Minibinder design against a DUF3781 domain-containing protein

The target was a DUF3781 domain-containing protein: MFDKTSGNKIAEEKILLDHMDKIHTTEMGVERIKKNLKIEDADVVEYCKNRILEKNCKIYKQGKNWYCETDHVKITINSYSYTIITAHIKKRNEREDFRAVAE

Starting minibinder: LLRELQRLFFEYAREEGSEARARAELRELVARLGGEWRRRFEEVRSAEEEYRFMDEVIRALERQ

The predicted pose of the binder on its target:
């Protein structure tokens, strides 16, 4: 019973990483992601793909979507179509400078 | 039409368990598409195929 979860997680991560060239979003998605991530002059898809490629990005699937979590952002991608549904700044990273030295 | 398809796609991509409603709304929008798209939709059976179909239509319309 114990190996199934680990194998599934690794398989989903490999699937996403093997198909990075399929990742895209729509015009509405671009608008949403720019607003959520507060980026105005960057390619939102390229930005998200770079975040997914970070070594510390945790990739897992829940339902029909992959969730890609770095220290800074959480990205939701539909696993059927490889479409970025949303992305947002995680609360901790938004305040990292404010709380970086807190003990 | 394009904005309506985008809204449908994002709404149902986030929500599980509304497959029948999603398909009914998709069918209404497909009726407004060209004959090739309507013909292809008749071959679409699964939720995965529905989302891939919506994605393909949206991408094609955005290229126009």

All structures and binding effects described here were predicted by computation, and none was measured.

Step 1 introduced R3K, F9Q, R14D and R52M into the binder. R3 had formed a salt bridge with target E31, F9 had touched target T83, R14 had lain against target I85 near R32, and R52 had hydrogen-bonded to target Y80's backbone. Predicted affinity was lower, so the starting design remained the current lead. No reliable binding pose emerged, and no single mutation could be blamed.

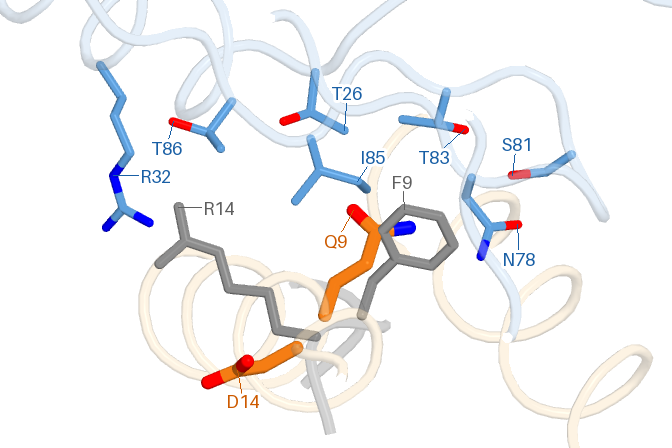
F9Q and R14D near target R32, T83 and I85, with old side chains gray, new ones orange and target residues blue. These views use one predicted model apiece and draw its polar contacts as dashes; the description keeps to bonds found in a majority of the models.

Step 2, Y51D, replaced a helix 4 tyrosine that rested against target K64 and Y80. The calculation strongly disfavored it. The binder could not be placed with confidence, perhaps because a short, charged aspartate could not cover the surface the ring had covered.

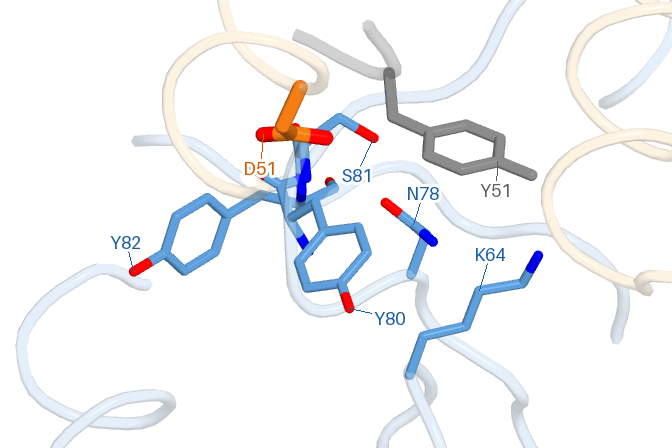
Y51D laid onto the earlier pose, near target K64, N78 and Y80.

Step 3 combined F9L, E43R, E48K and E62M. F9 had touched target T83, E48 target Y80, and E62 target T26 and E27, while E43 had no stable contact. The set was predicted to be neutral and was not kept. L9 only grazed target T83 and I85, K48 stayed on target Y80, and neither R43 nor M62 held a contact. New hydrogen bonds from binder Q6 to target T26 through M28 may have offset the losses, which included binder R3's salt bridge.

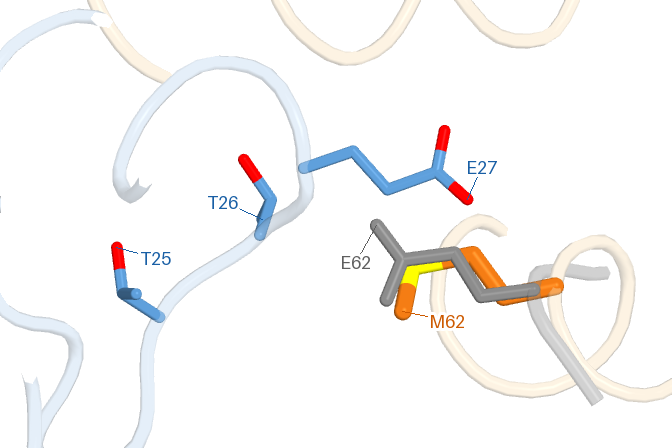
E62M beside target T25, T26 and E27.

In step 4, E15L changed a loop glutamate that just brushed target K64. Predicted affinity hardly moved, and E15 stayed. The leucine hydrogen-bonded to K64 through its backbone, which requires no particular side chain.

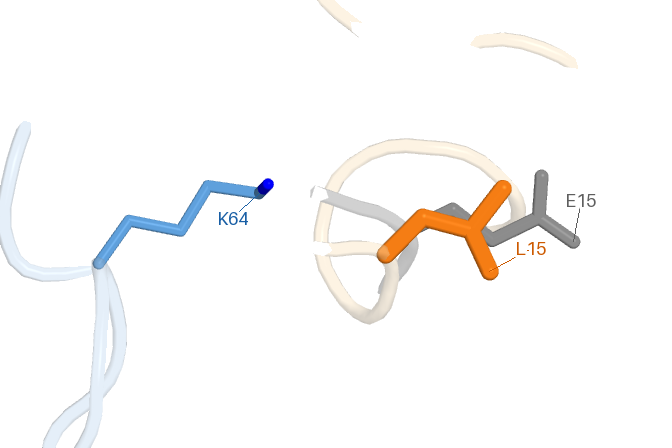
E15L beside target K64.

Step 5 brought together R3Y, A13W, E48W and R52M. A13 had sat against target I85 with a backbone hydrogen bond to target N65; R3 had paired with target E31, and E48 and R52 had met target Y80. The variant came out far behind in the prediction. It had no dependable pose. Tryptophan may have been too large for alanine's space, although that mutation was never isolated.

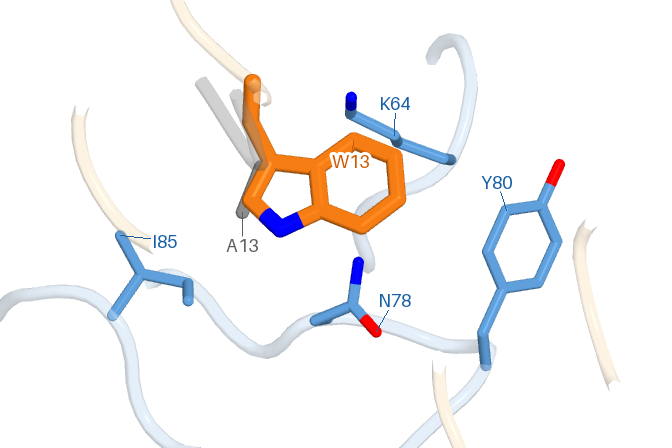
A13W laid onto the earlier pose, near target K64, N78, Y80 and I85.

Step 6, R7W, altered a helix 1 arginine lying against target M28. The calculation showed no clear preference, so R7 stayed. Tryptophan also lay against M28, suggesting that either a ring or arginine's aliphatic stem could supply this contact.

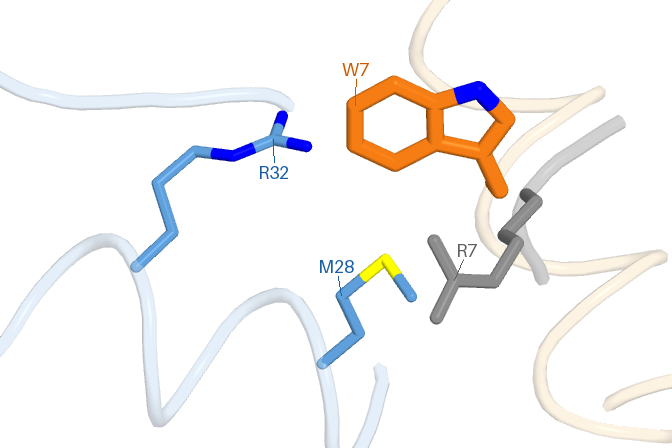
R7W near target M28 and R32.

Step 7 made F10H in helix 1, where phenylalanine had contacted target T26, M28, G29 and I85. Predicted affinity was much higher, and the variant became the current lead. Histidine still touched M28 and I85 while adding hydrogen bonds to T26 and the I85 backbone. Its ring probably satisfied polar groups that phenylalanine could only cover, outweighing the loss of binder Y12's backbone bond to target K64.

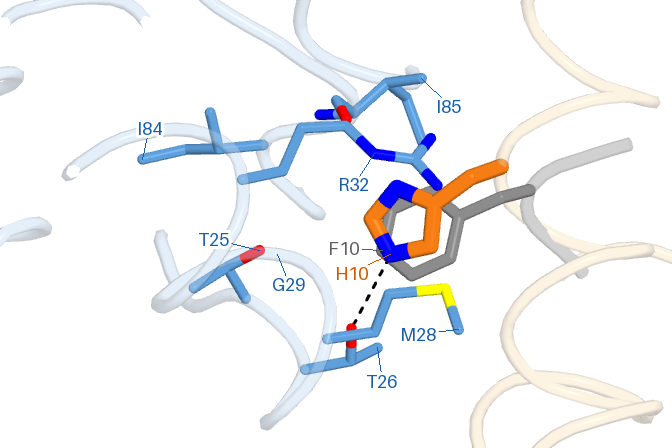
F10H among target T26, M28, G29 and I85.

Step 8, H10M, replaced the histidine bonded to target T26 and I85. This was predicted to be strongly deleterious. Methionine retained only a nonpolar contact with I85, as might be expected of a flexible side chain with no hydrogen-bond donor.

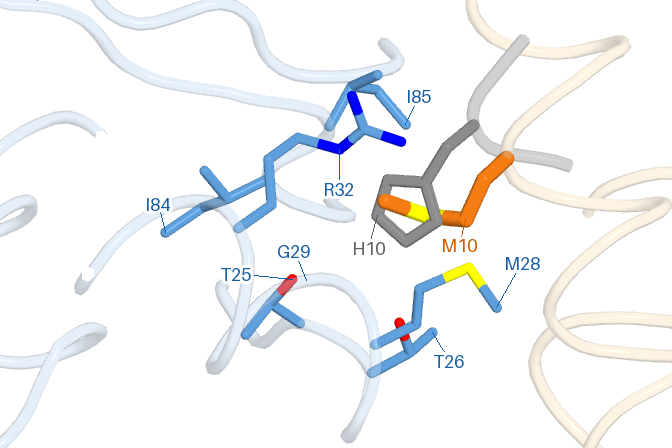
H10M among target T26, M28, G29 and I85.

Step 9 tested Y51I, at a tyrosine that by then touched target K64, N78 and Y80. It came out ahead in the prediction and became the current lead. Isoleucine kept those partners. Elsewhere, binder Y12 regained its backbone bond to target K64, binder E15 formed a salt bridge with that lysine, and binder R52 settled against target Y80. A more compact hydrophobic group may have let its neighbors sit closer while still covering the patch.

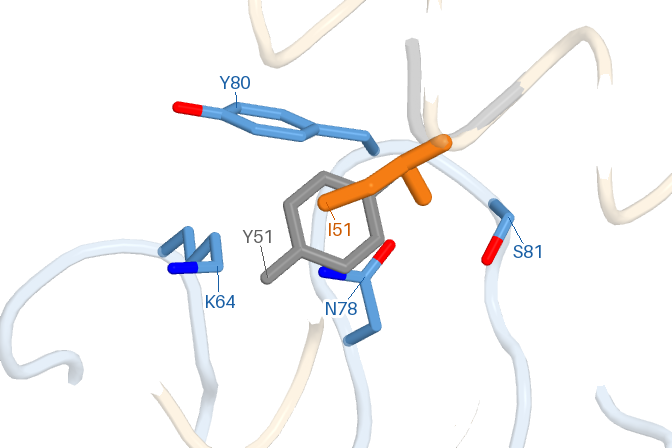
Y51I against target K64, N78 and Y80.

In step 10, E48K reversed the charge of a helix 4 residue resting on target Y80. The predicted effect was neutral, and the mutation was set aside. Lysine kept the contact, which probably depended on the methylene groups both side chains share.

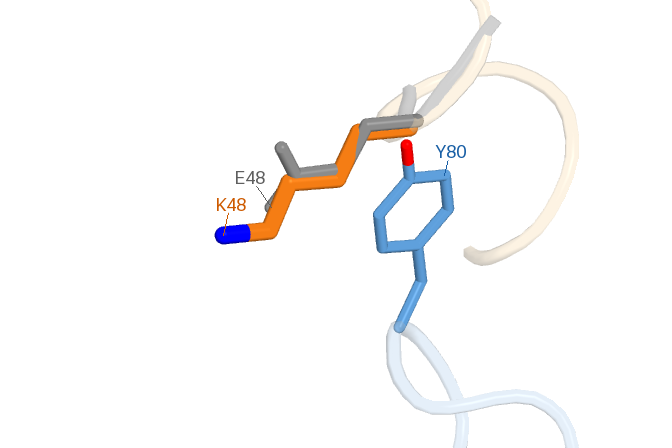
E48K beside target Y80.

Step 11 combined R7D, F9S, R59Q and E62T. R7 had touched target M28; F9, target T26, T83 and I85; R59, target H24; and E62, target T26 and E27. Predicted affinity fell sharply. No trustworthy pose was found. Shortening all these side chains may have removed too much contact surface, but their effects could not be separated.

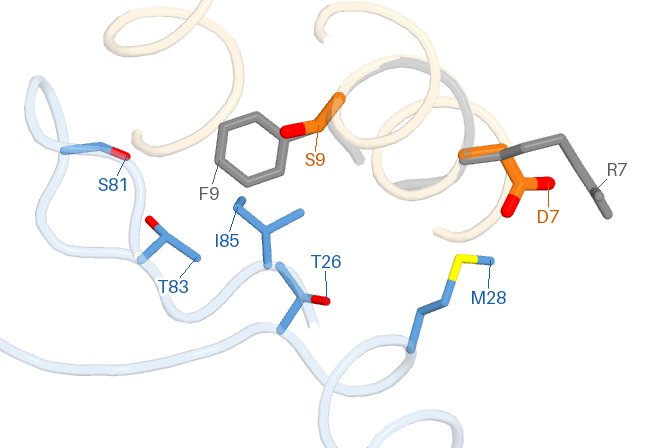
F9S and R7D laid onto the earlier pose, near target T26, M28, T83 and I85.

Step 12, E15D, shortened the loop glutamate that lay along target K64, pairing with its charge and hydrogen-bonding to its backbone. The designs came out about level in the prediction, and E15 was retained. Aspartate kept only the salt bridge, suggesting that the other contacts added little.

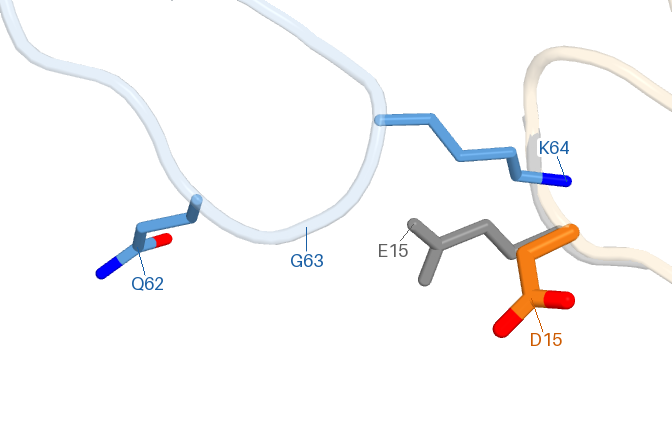
E15D near target Q62, G63 and K64.

Step 13 made E62M alone. The glutamate had touched target T26 and E27 and hydrogen-bonded to the E27 backbone, despite their like charges. The calculation disfavored the mutation. Methionine merely leaned on E27, and binder E15 lost its salt bridge. Relief of the repulsion and new hydrogen bonds from binder Q6 apparently did not repay these losses, although E62M had been tolerated in step 3's different background.

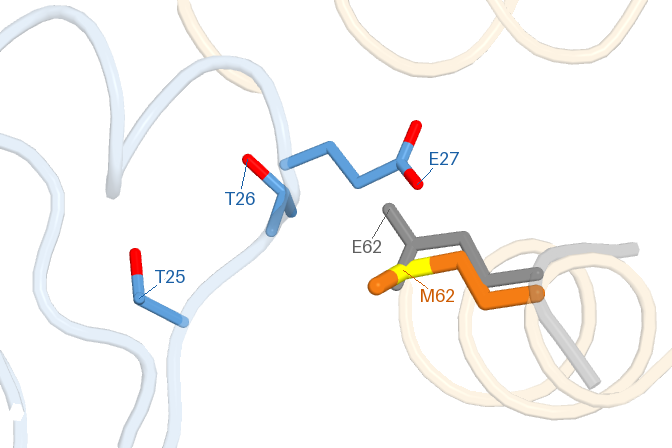
E62M near target T25, T26 and E27.

Step 14, Q6E, put a charge on a helix 1 residue touching target M28. Predicted affinity was much lower. The pose was too uncertain to read contacts from, but glutamate lacks glutamine's donor group and may have been repelled by nearby target E27.

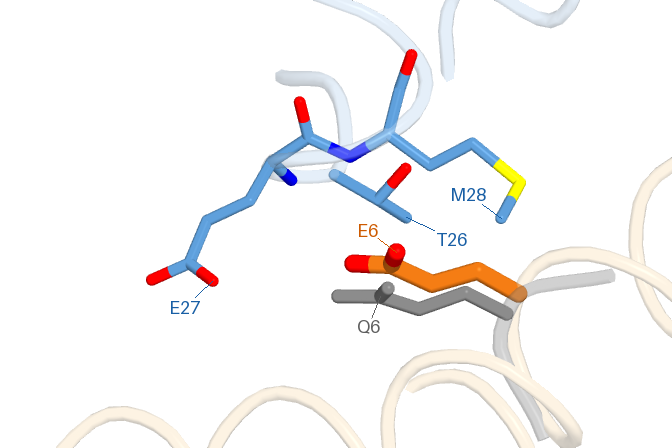
Q6E laid onto the earlier pose, near target T26, E27 and M28.

Step 15, I51G, removed the side chain covering target K64, N78 and Y80. The variant fell far behind in the prediction. Glycine only skimmed target Y80 and S81, and binder R3 and E15 lost their salt bridges, though binder E19 gained one with K64. Lost hydrophobic bulk was the likely cause, and glycine may also have loosened helix 4.

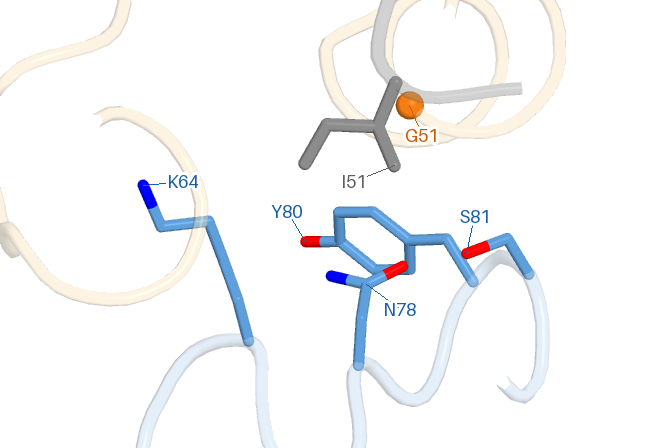
I51G near target K64, N78, Y80 and S81.

Step 16 introduced Y12F, A24R, E48K and F53Y. Y12 had made a backbone hydrogen bond to target K64 and E48 had touched target Y80, while A24 and F53 had no lasting target contact. The calculation favored the set, which became the current lead. Contacts at these positions were unchanged and did not explain the gain. E48K alone had been neutral, and no individual mutation could be credited.

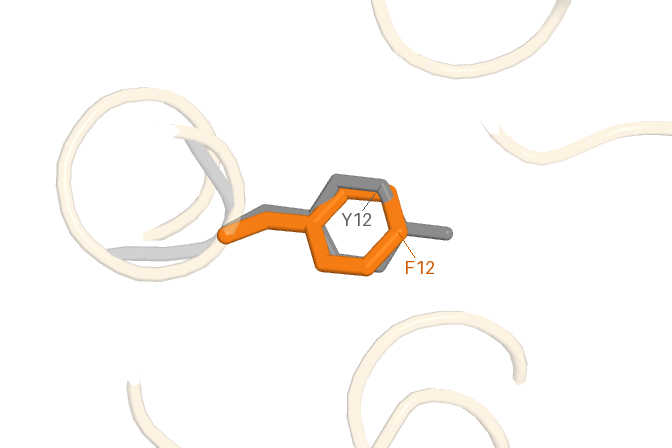
Y12F, with no target residue close enough to be drawn.

In step 17, E15V replaced the glutamate salt-bridged to target K64. Predicted affinity was about the same, leaving the current lead in place. Valine made only a backbone hydrogen bond to K64, so the salt bridge appeared dispensable, as exposed charge pairs often are.

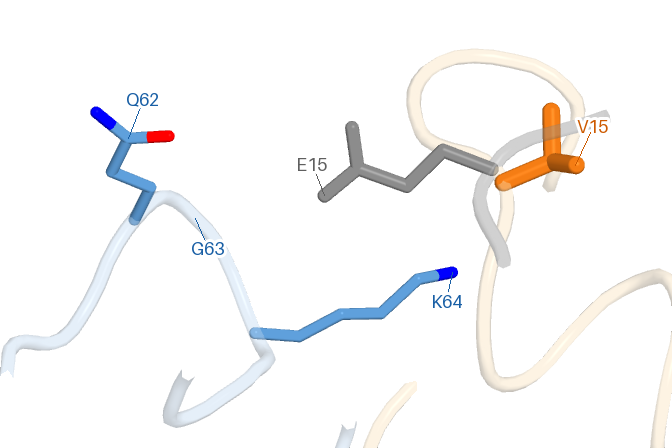
E15V near target Q62, G63 and K64.

Step 18, H10F, restored phenylalanine where histidine had hydrogen-bonded to target T26 and the I85 backbone. The calculation heavily disfavored the reversal. Phenylalanine touched target T26, M28, G29 and I85 without those bonds, and new hydrogen bonds from binder Q6 did not compensate. This supported the inference that histidine's polar ring atoms mattered.

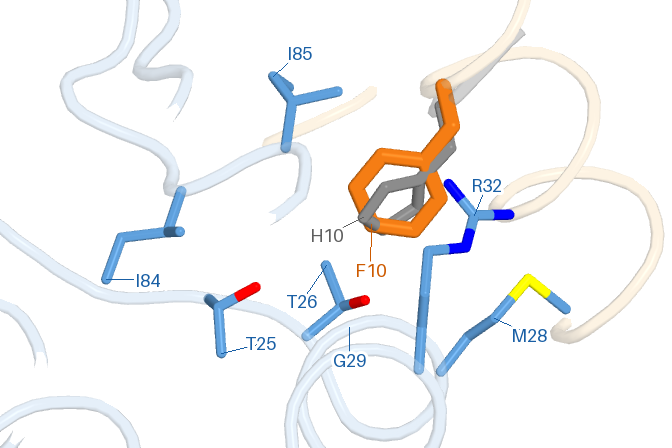
H10F among target T26, M28, G29 and I85.

The best design overall came from step 16 and carried F10H, Y12F, A24R, E48K, Y51I and F53Y. Its interface was confidently modelled, and its predicted affinity was much higher than that of the starting design.

Final sequence: LLRELQRLFHEFAREEGSEARARRELRELVARLGGEWRRRFEEVRSAKEEIRYMDEVIRALERQ

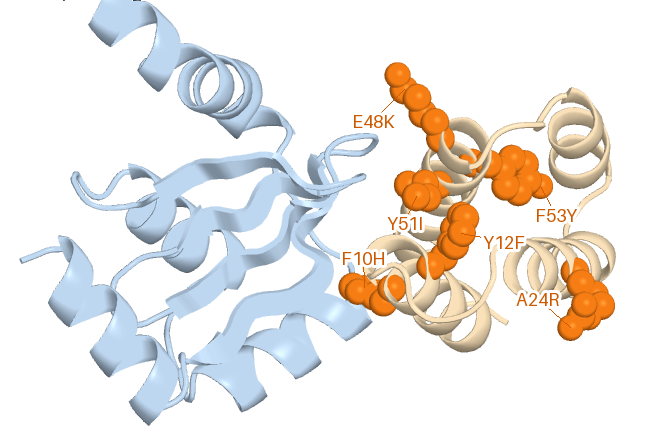
The final complex, with the target pale blue, the binder pale orange and side chains that differ from the start as orange spheres.

The predictions favored a binder that met this target with helices 1 and 4, most clearly through positions 10 and 51. At binder position 10 they favored histidine, which hydrogen-bonded to target T26 and the I85 backbone, over phenylalanine or methionine. At 51 they favored a compact hydrophobic residue against target K64 and Y80: isoleucine beat tyrosine, while aspartate and glycine fared very poorly. They also preferred uncharged glutamine to glutamate at 6 and, in a single substitution, glutamate to methionine at 62, where it bonded to target E27's backbone.

Binder positions 7, 15 and 48 tolerated every single mutation tried. Combined mutations suggested, less firmly, keeping 9 hydrophobic, 13 small and 52 an arginine. Binder D55, hydrogen-bonded to target H24 and T83, was never varied, so its importance remained untested. On these predictions, the main things to avoid were a nonpolar residue at 10, an acid at 6 or 51, and loss of the side chain at 51.